Side-chain swaps in a minibinder against a Bacillota methyltransferase domain

The target was a methyltransferase domain-containing protein from Bacillota, possibly represented here by a single domain. Its binding site spanned several helices and neighbouring loops, mixing acidic residues with histidines and hydrophobic side chains. All structures and binding changes described here came from computation, and none was observed experimentally.

Target sequence: MSYYKNIIHFYDQLFPLDQNKLDFVNTSPTKQKILDIGCATGALCHALYHLGHEVVGIDIDKKIIDQARGLNDDGPTFHALDMLNLEEHFETAFDQILCFDNTLAHLPNEMAVRQFFKAMSKVLKDDGVFKCEVVNYDLVLATGMLELPVIKVDDLILKRHQCLEQQCMECYTELVHNGEVEKNCIPLFPIRYEQLEVLLNEVGFTKIKLYRDFMRNTPEGNHIYNILEAWK

Starting sequence of the 82-residue binder: MKIERKKLKFKDNKVKDPDYSNIKEPNLFQVRIKDEKGKIKSYNFLAKIKDGILYSPKGKRIKFPKKKGVKITLYLYKFKKE

Predicted structure:
Amino acid sequence: MSYYKNIIHFYDQLFPLDQNKLDFVNTSPTKQKILDIGCATGALCHALYHLGHEVVGIDIDKKIIDQARGLNDDGPTFHALDMLNLEEHFETAFDQILCFDNTLAHLPNEMAVRQFFKAMSKVLKDDGVFKCEVVNYDLVLATGMLELPVIKVDDLILKRHQCLEQQCMECYTELVHNGEVEKNCIPLFPIRYEQLEVLLNEVGFTKIKLYRDFMRNTPEGNHIYNILEAWK
Amino acid sequence: MKIERKKLKFKDNKVKDPDYSNIKEPNLFQVRIKDEKGKIKSYNFLAKIKDGILYSPKGKRIKFPKKKGVKITLYLYKFKKE
Repeated sequence: MSYYKNIIHFYDQLFPLDQNKLDFVNTSPTKQKILDIGCATGALCHALYHLGHEVVGIDIDKKIIDQARGLNDDGPTFHALDMLNLEEHFETAFDQILCFDNTLAHLPNEMAVRQFFKAMSKVLKDDGVFKCEVVNYDLVLATGMLELPVIKVDDLILKRHQCLEQQCMECYTELVHNGEVEKNCIPLFPIRYEQLEVLLNEVGFTKIKLYRDFMRNTPEGNHIYNILEAWK
Repeated sequence: MKIERKKLKFKDNKVKDPDYSNIKEPNLFQVRIKDEKGKIKSYNFLAKIKDGILYSPKGKRIKFPKKKGVKITLYLYKFKKE
């Protein structure tokens, strides 16, 4: 996942821990081993650990991983690690592997997504589950642009939209803080649901459930996020 | 599960809320440290409280900078079944 320097300073204010996301993951009464890919500041990881799980968080950004490790001498394990290199660092060990916050779309192309799914599948237990949150790019590609919900908290305003520019998907962000406006643009890979499903099938995921939210509600076509569970 | 973040009265590296002056088992906290330039660093961490003082799960005292222009805000996470 690619982070903006200004957003990293306000990450926990802009993206507080979501109770529906926590409930989406915390479904077993017994301890599970959970890998969170694109863990950012680790808020979800810390909450899952507090609730009794064994938790590993990874993110490619070394600064946000340092922040996630922070003050702890007991807690989740965090690594600054490329999600494409899971097999080099983990054996088959996880009950759940999580990839939220549009982390998947930061991969550059289909080949990279295929590589990730192959590595992820090998470190996930046979009876484990892969859980993912990614923007509904079927919608964005059909409309050419999608405004994400505006985030307004304290003295911060974050506006984001995704726009197709000359066959390249771009994410535009505008952060307002103390009257200062900071704009940024990052490239994304707009993976469609059918493409995602095919790639998961290729690595042995035979059961896939798609939701519009972390409450497992059925998609309605104009939903902003594809949230899914996948089993082998 | 309902998630509440309780802002604690926190001054001079000590929790001042009588109801939260002693927490024997590790609980999840978030601290926000705002420097003199307005930059914020936020940390999620486990800690215990003994007589208002924060300790890591392994017993190490947790202290934050006491520096002019630095503001410390401390939250306790509360997890409640619905």

In the starting model, the binder's third strand ran along the site, with S42 and N44 hydrogen bonding to target D12, and Y43 and F45 resting on target L71. Binder I3, L28 and F79 added nonpolar contacts. Each variant carried one swap and was compared with the incumbent, the best design up to that point.

The binder swap K60Q was predicted to be tolerated. This loop lysine only grazed target D73, as did the glutamine, so its charge probably contributed little. Elsewhere, binder L28 gained contact with target H50 and binder N44 lost a backbone hydrogen bond to target N72. The starting design remained the incumbent.

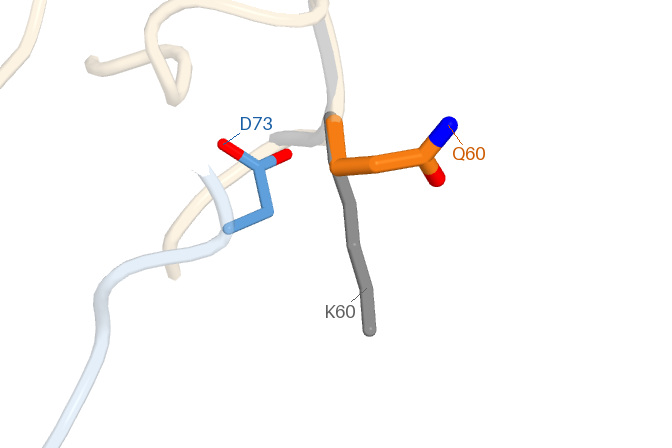
K60Q beside target D73, with the old side chain in gray, the new one in orange and target residues in blue. Each close-up shows one of several predicted models, with close polar atoms joined by dashes; some don't hold up in repeat predictions, and the text doesn't count them.

With S56I, the modelled interaction got weaker, and the swap was dropped. The loop serine had hydrogen bonded to target D73, whereas isoleucine, lacking a hydroxyl, lay against target N72. Binder K58 lost its hydrogen bond to the D73 backbone, and binder N44 lost those to target D12 and N72. A small polar side chain appeared to suit this acidic loop better than a branched hydrocarbon.

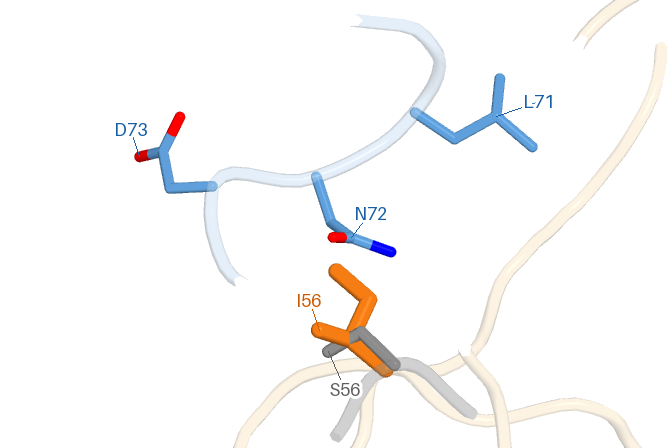
S56I with target L71, N72 and D73.

K39G, in the third strand, left the modelled interaction essentially unchanged. The lysine had rested against target H9, while glycine made no lasting contact with the target. That contact therefore seemed dispensable, but removing it brought no benefit and the incumbent stood.

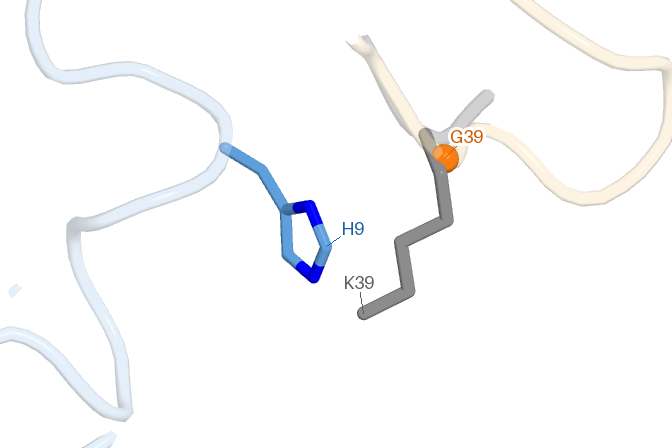
K39G with target H9.

Y77P, in the fifth strand, was predicted to be severely damaging. The tyrosine had only brushed target L17, yet the variant could not be placed on the target with confidence. Proline lacks a backbone NH and restricts backbone geometry, so disruption of the binder's sheet was a likelier cause than loss of so slight a contact. Tyrosine was retained.

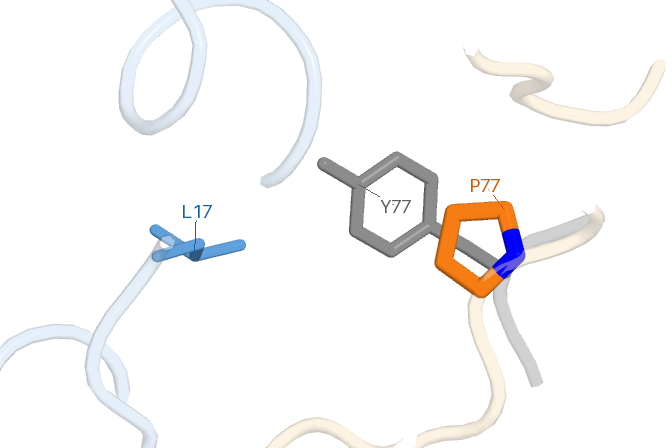
Y77P near target L17, with the variant superimposed on the earlier design's pose.

The modelled interaction got much stronger with L46R. In the third strand, leucine had packed against target Y49 and H50 and made a backbone hydrogen bond to target N72. Arginine kept the Y49 contact and the backbone bond, gave up the packing on H50, and formed a salt bridge with target D74. Its long aliphatic stem could apparently stand in for leucine while its charged tip reached the carboxylate. This variant became the incumbent.

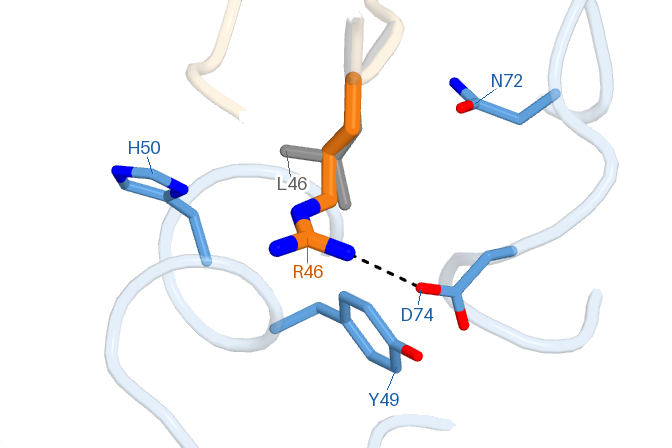
L46R among target Y49, H50, N72 and D74.

Q30K, in the second strand, was predicted to be damaging and was not kept. Glutamine had packed against target D12, but lysine scarcely reached it and formed no salt bridge. Binder S42 also lost its hydrogen bond to D12, and binder N44 lost its packing on target A43 and its backbone bond to target H46. The lysine may have unsettled these neighbouring contacts without gaining anything from the nearby acid.

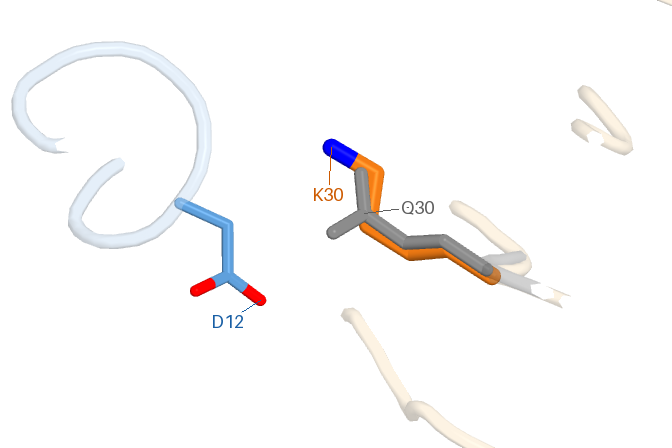
Q30K with target D12.

S42H made the modelled interaction weaker, so serine stayed. Histidine preserved this third-strand position's backbone bond to target Q67 and packed against target D12 and Q13, but the serine's hydrogen bond to D12 was gone. Although binder Q30 now bonded to D12, binder R32 lost contact with Q13, and binder N44 lost its hold on target A43 and its backbone bond to target H46. The ring was probably too bulky for a space that suited a hydroxyl.

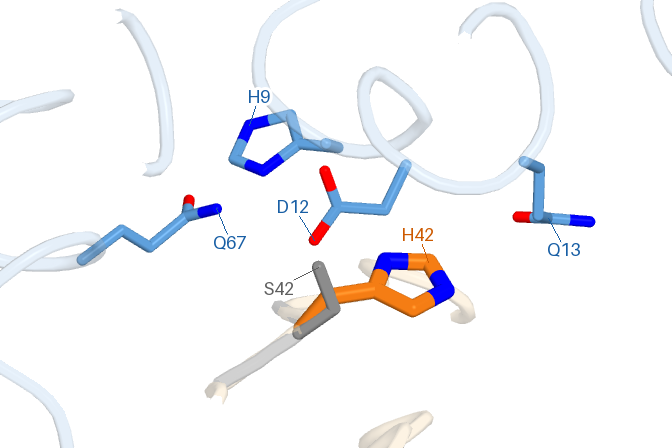
S42H among target H9, D12, Q13 and Q67.

K9P was predicted to be tolerated. Neither lysine nor proline at this binder loop position engaged the target steadily. A loop away from the interface could presumably accommodate proline more easily than a strand could. The incumbent was unchanged.

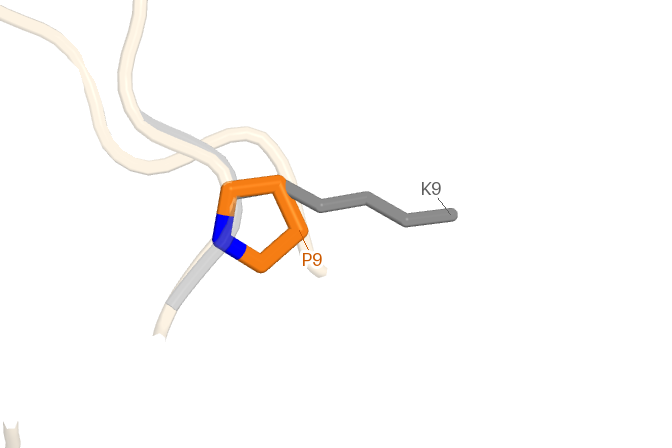
K9P, with no target residue close enough to be drawn.

The swap R5K, in the first strand, made no appreciable difference to the modelled interaction and was not adopted. Arginine had made only glancing contact with target P16, and lysine made no persistent contact. With the charge conserved and so little contact at stake, the position seemed peripheral.

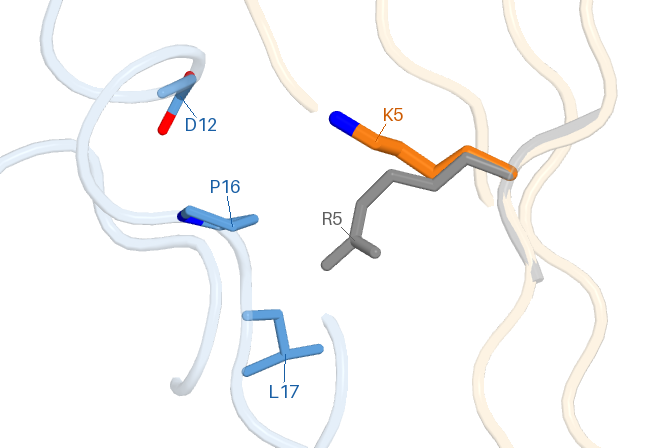
R5K near target D12, P16 and L17.

For N44S, the prediction was a weaker interaction. In the incumbent, this third-strand asparagine packed against target A43 and H46 and made a backbone hydrogen bond to H46. Serine retained only the packing on H46. The shorter side chain probably filled the space less well and let the strand shift, since even the backbone bond was lost. Asparagine was kept.

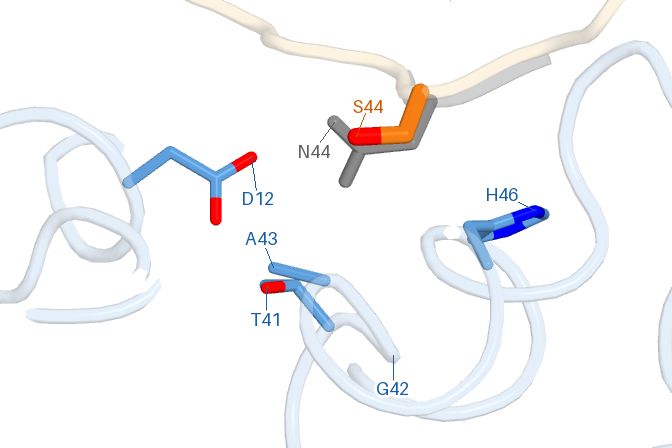
N44S among target D12, T41, G42, A43 and H46.

L28P was predicted to be highly damaging and was discarded. From the second strand, leucine had lain against target H46, A47 and H50, and with proline no reliable binding arrangement emerged. The swap removed a well-placed hydrophobic side chain and probably also distorted the strand, and this variant could not separate the two effects.

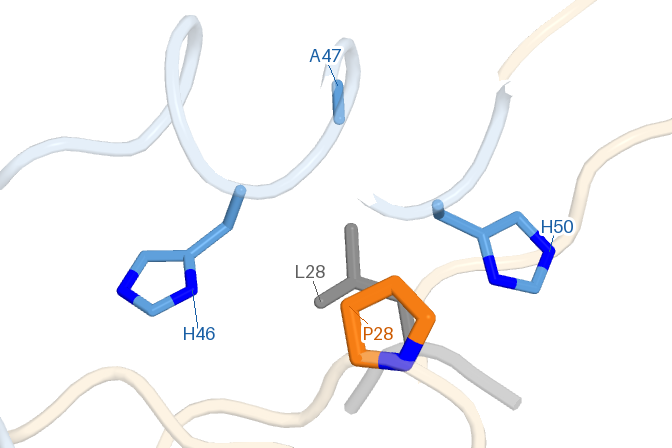
L28P with target H46, A47 and H50.

With M1D at the binder's N terminus, the modelled interaction became weaker. Methionine had packed against target L51 and made a backbone hydrogen bond to target D23. Aspartate instead made backbone bonds with target D18 and Q19. Other contacts appeared, between binder K2 and target P16, between the backbones of binder I3 and target L17, and as a salt bridge from binder R32 to target D154. These did not compensate, perhaps because a nonpolar anchor had given way to a negative charge beside an acidic surface. Methionine remained.

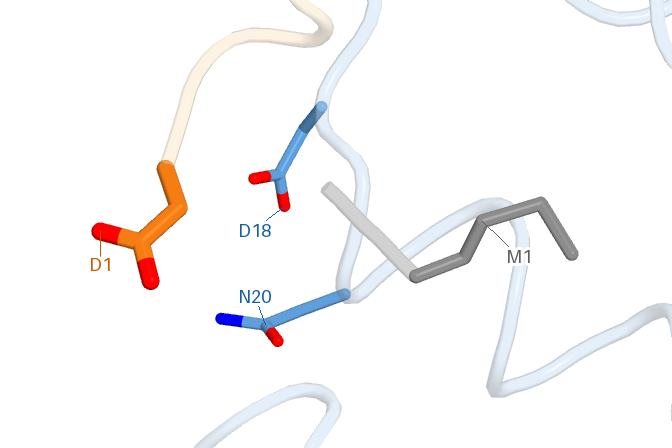
M1D with target D18 and N20, with the old binder superimposed on the new pose.

R46M was predicted to be strongly damaging. Methionine behaved like the original leucine, packing against target Y49 and H50 and keeping the backbone bond to target N72, but the salt bridge to target D74 vanished. Binder K58 also lost its bond to the target D73 backbone, while binder Q30 gained one to target D12. Since both nonpolar residues fared much worse than arginine, the charge pairing was the likely source of its advantage. Arginine stayed in the incumbent.

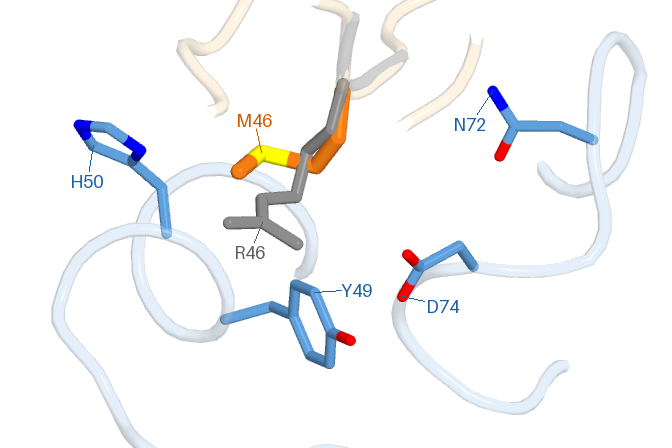
R46M among target Y49, H50, N72 and D74.

The modelled interaction got weaker with Q30L, which was set aside. Leucine packed against target D12 as glutamine had. Binder I40 gained a backbone hydrogen bond to target H9, while binder L28 lost contact with target A47. These changes did not clearly explain the result, but together with Q30K it suggested that a neutral polar side chain fitted best beside D12.

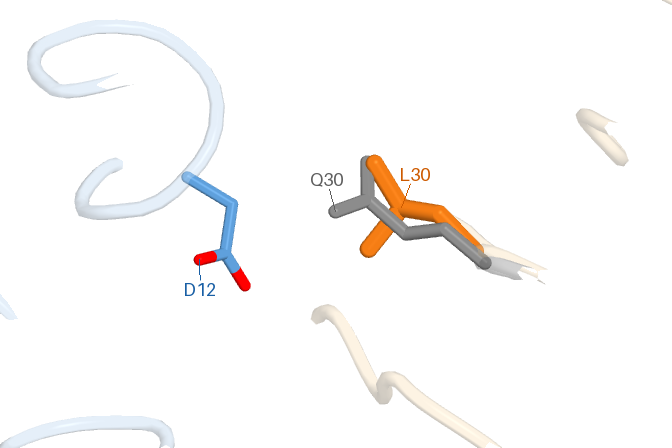
Q30L with target D12.

R32W, in the second strand, was predicted to be advantageous. Both arginine and tryptophan packed against target Q13. Binder I40 now also contacted Q13, and binder N44 gained a hydrogen bond to the backbone of target T41, although binder R46 lost its backbone bond to target N72. The broad, rigid indole may have offered Q13 a better packing surface and helped seat the adjacent strand. This variant became the incumbent.

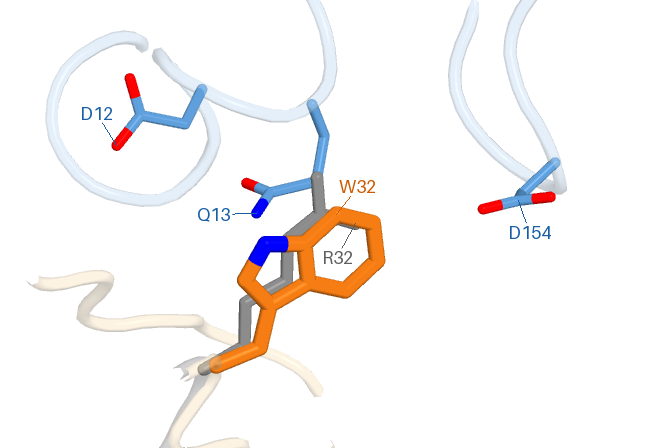
R32W with target D12, Q13 and D154.

That variant, carrying L46R and R32W, was the best design overall. Its interface was modelled with confidence, and its predicted interaction was much stronger than that of the starting design.

Final sequence: MKIERKKLKFKDNKVKDPDYSNIKEPNLFQVWIKDEKGKIKSYNFRAKIKDGILYSPKGKRIKFPKKKGVKITLYLYKFKKE

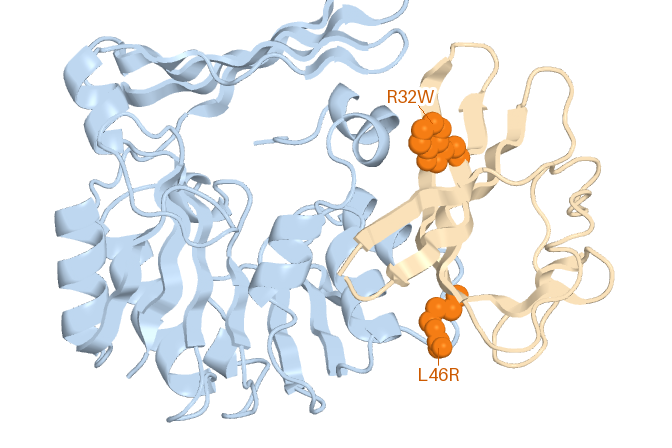
The final complex, with the target in pale blue, the binder in pale orange and side chains differing from the start as orange spheres.

The predictions most clearly favored arginine at binder position 46, pairing with target D74 while packing on Y49, and also favored tryptophan at position 32 against target Q13. Polar side chains of the appropriate size were preferred along the rest of the polar surface: binder Q30 and S42 at target D12, binder N44 at target A43 and H46, and binder S56 at target D73. Nonpolar contact came from binder M1 on target L51 and binder L28 on target H46, A47 and H50. Binder I3, Y43, F45, F64 and F79 also packed against the target but were never varied. Binder positions 5, 9, 39 and 60 were indifferent to the swaps tried. The predictions argued against proline in the strands, an acidic first residue, lysine or leucine at position 30, extra bulk at 42, a shorter side chain at 44, and nonpolar residues at 46 or 56, where the binder met the target's acidic loop.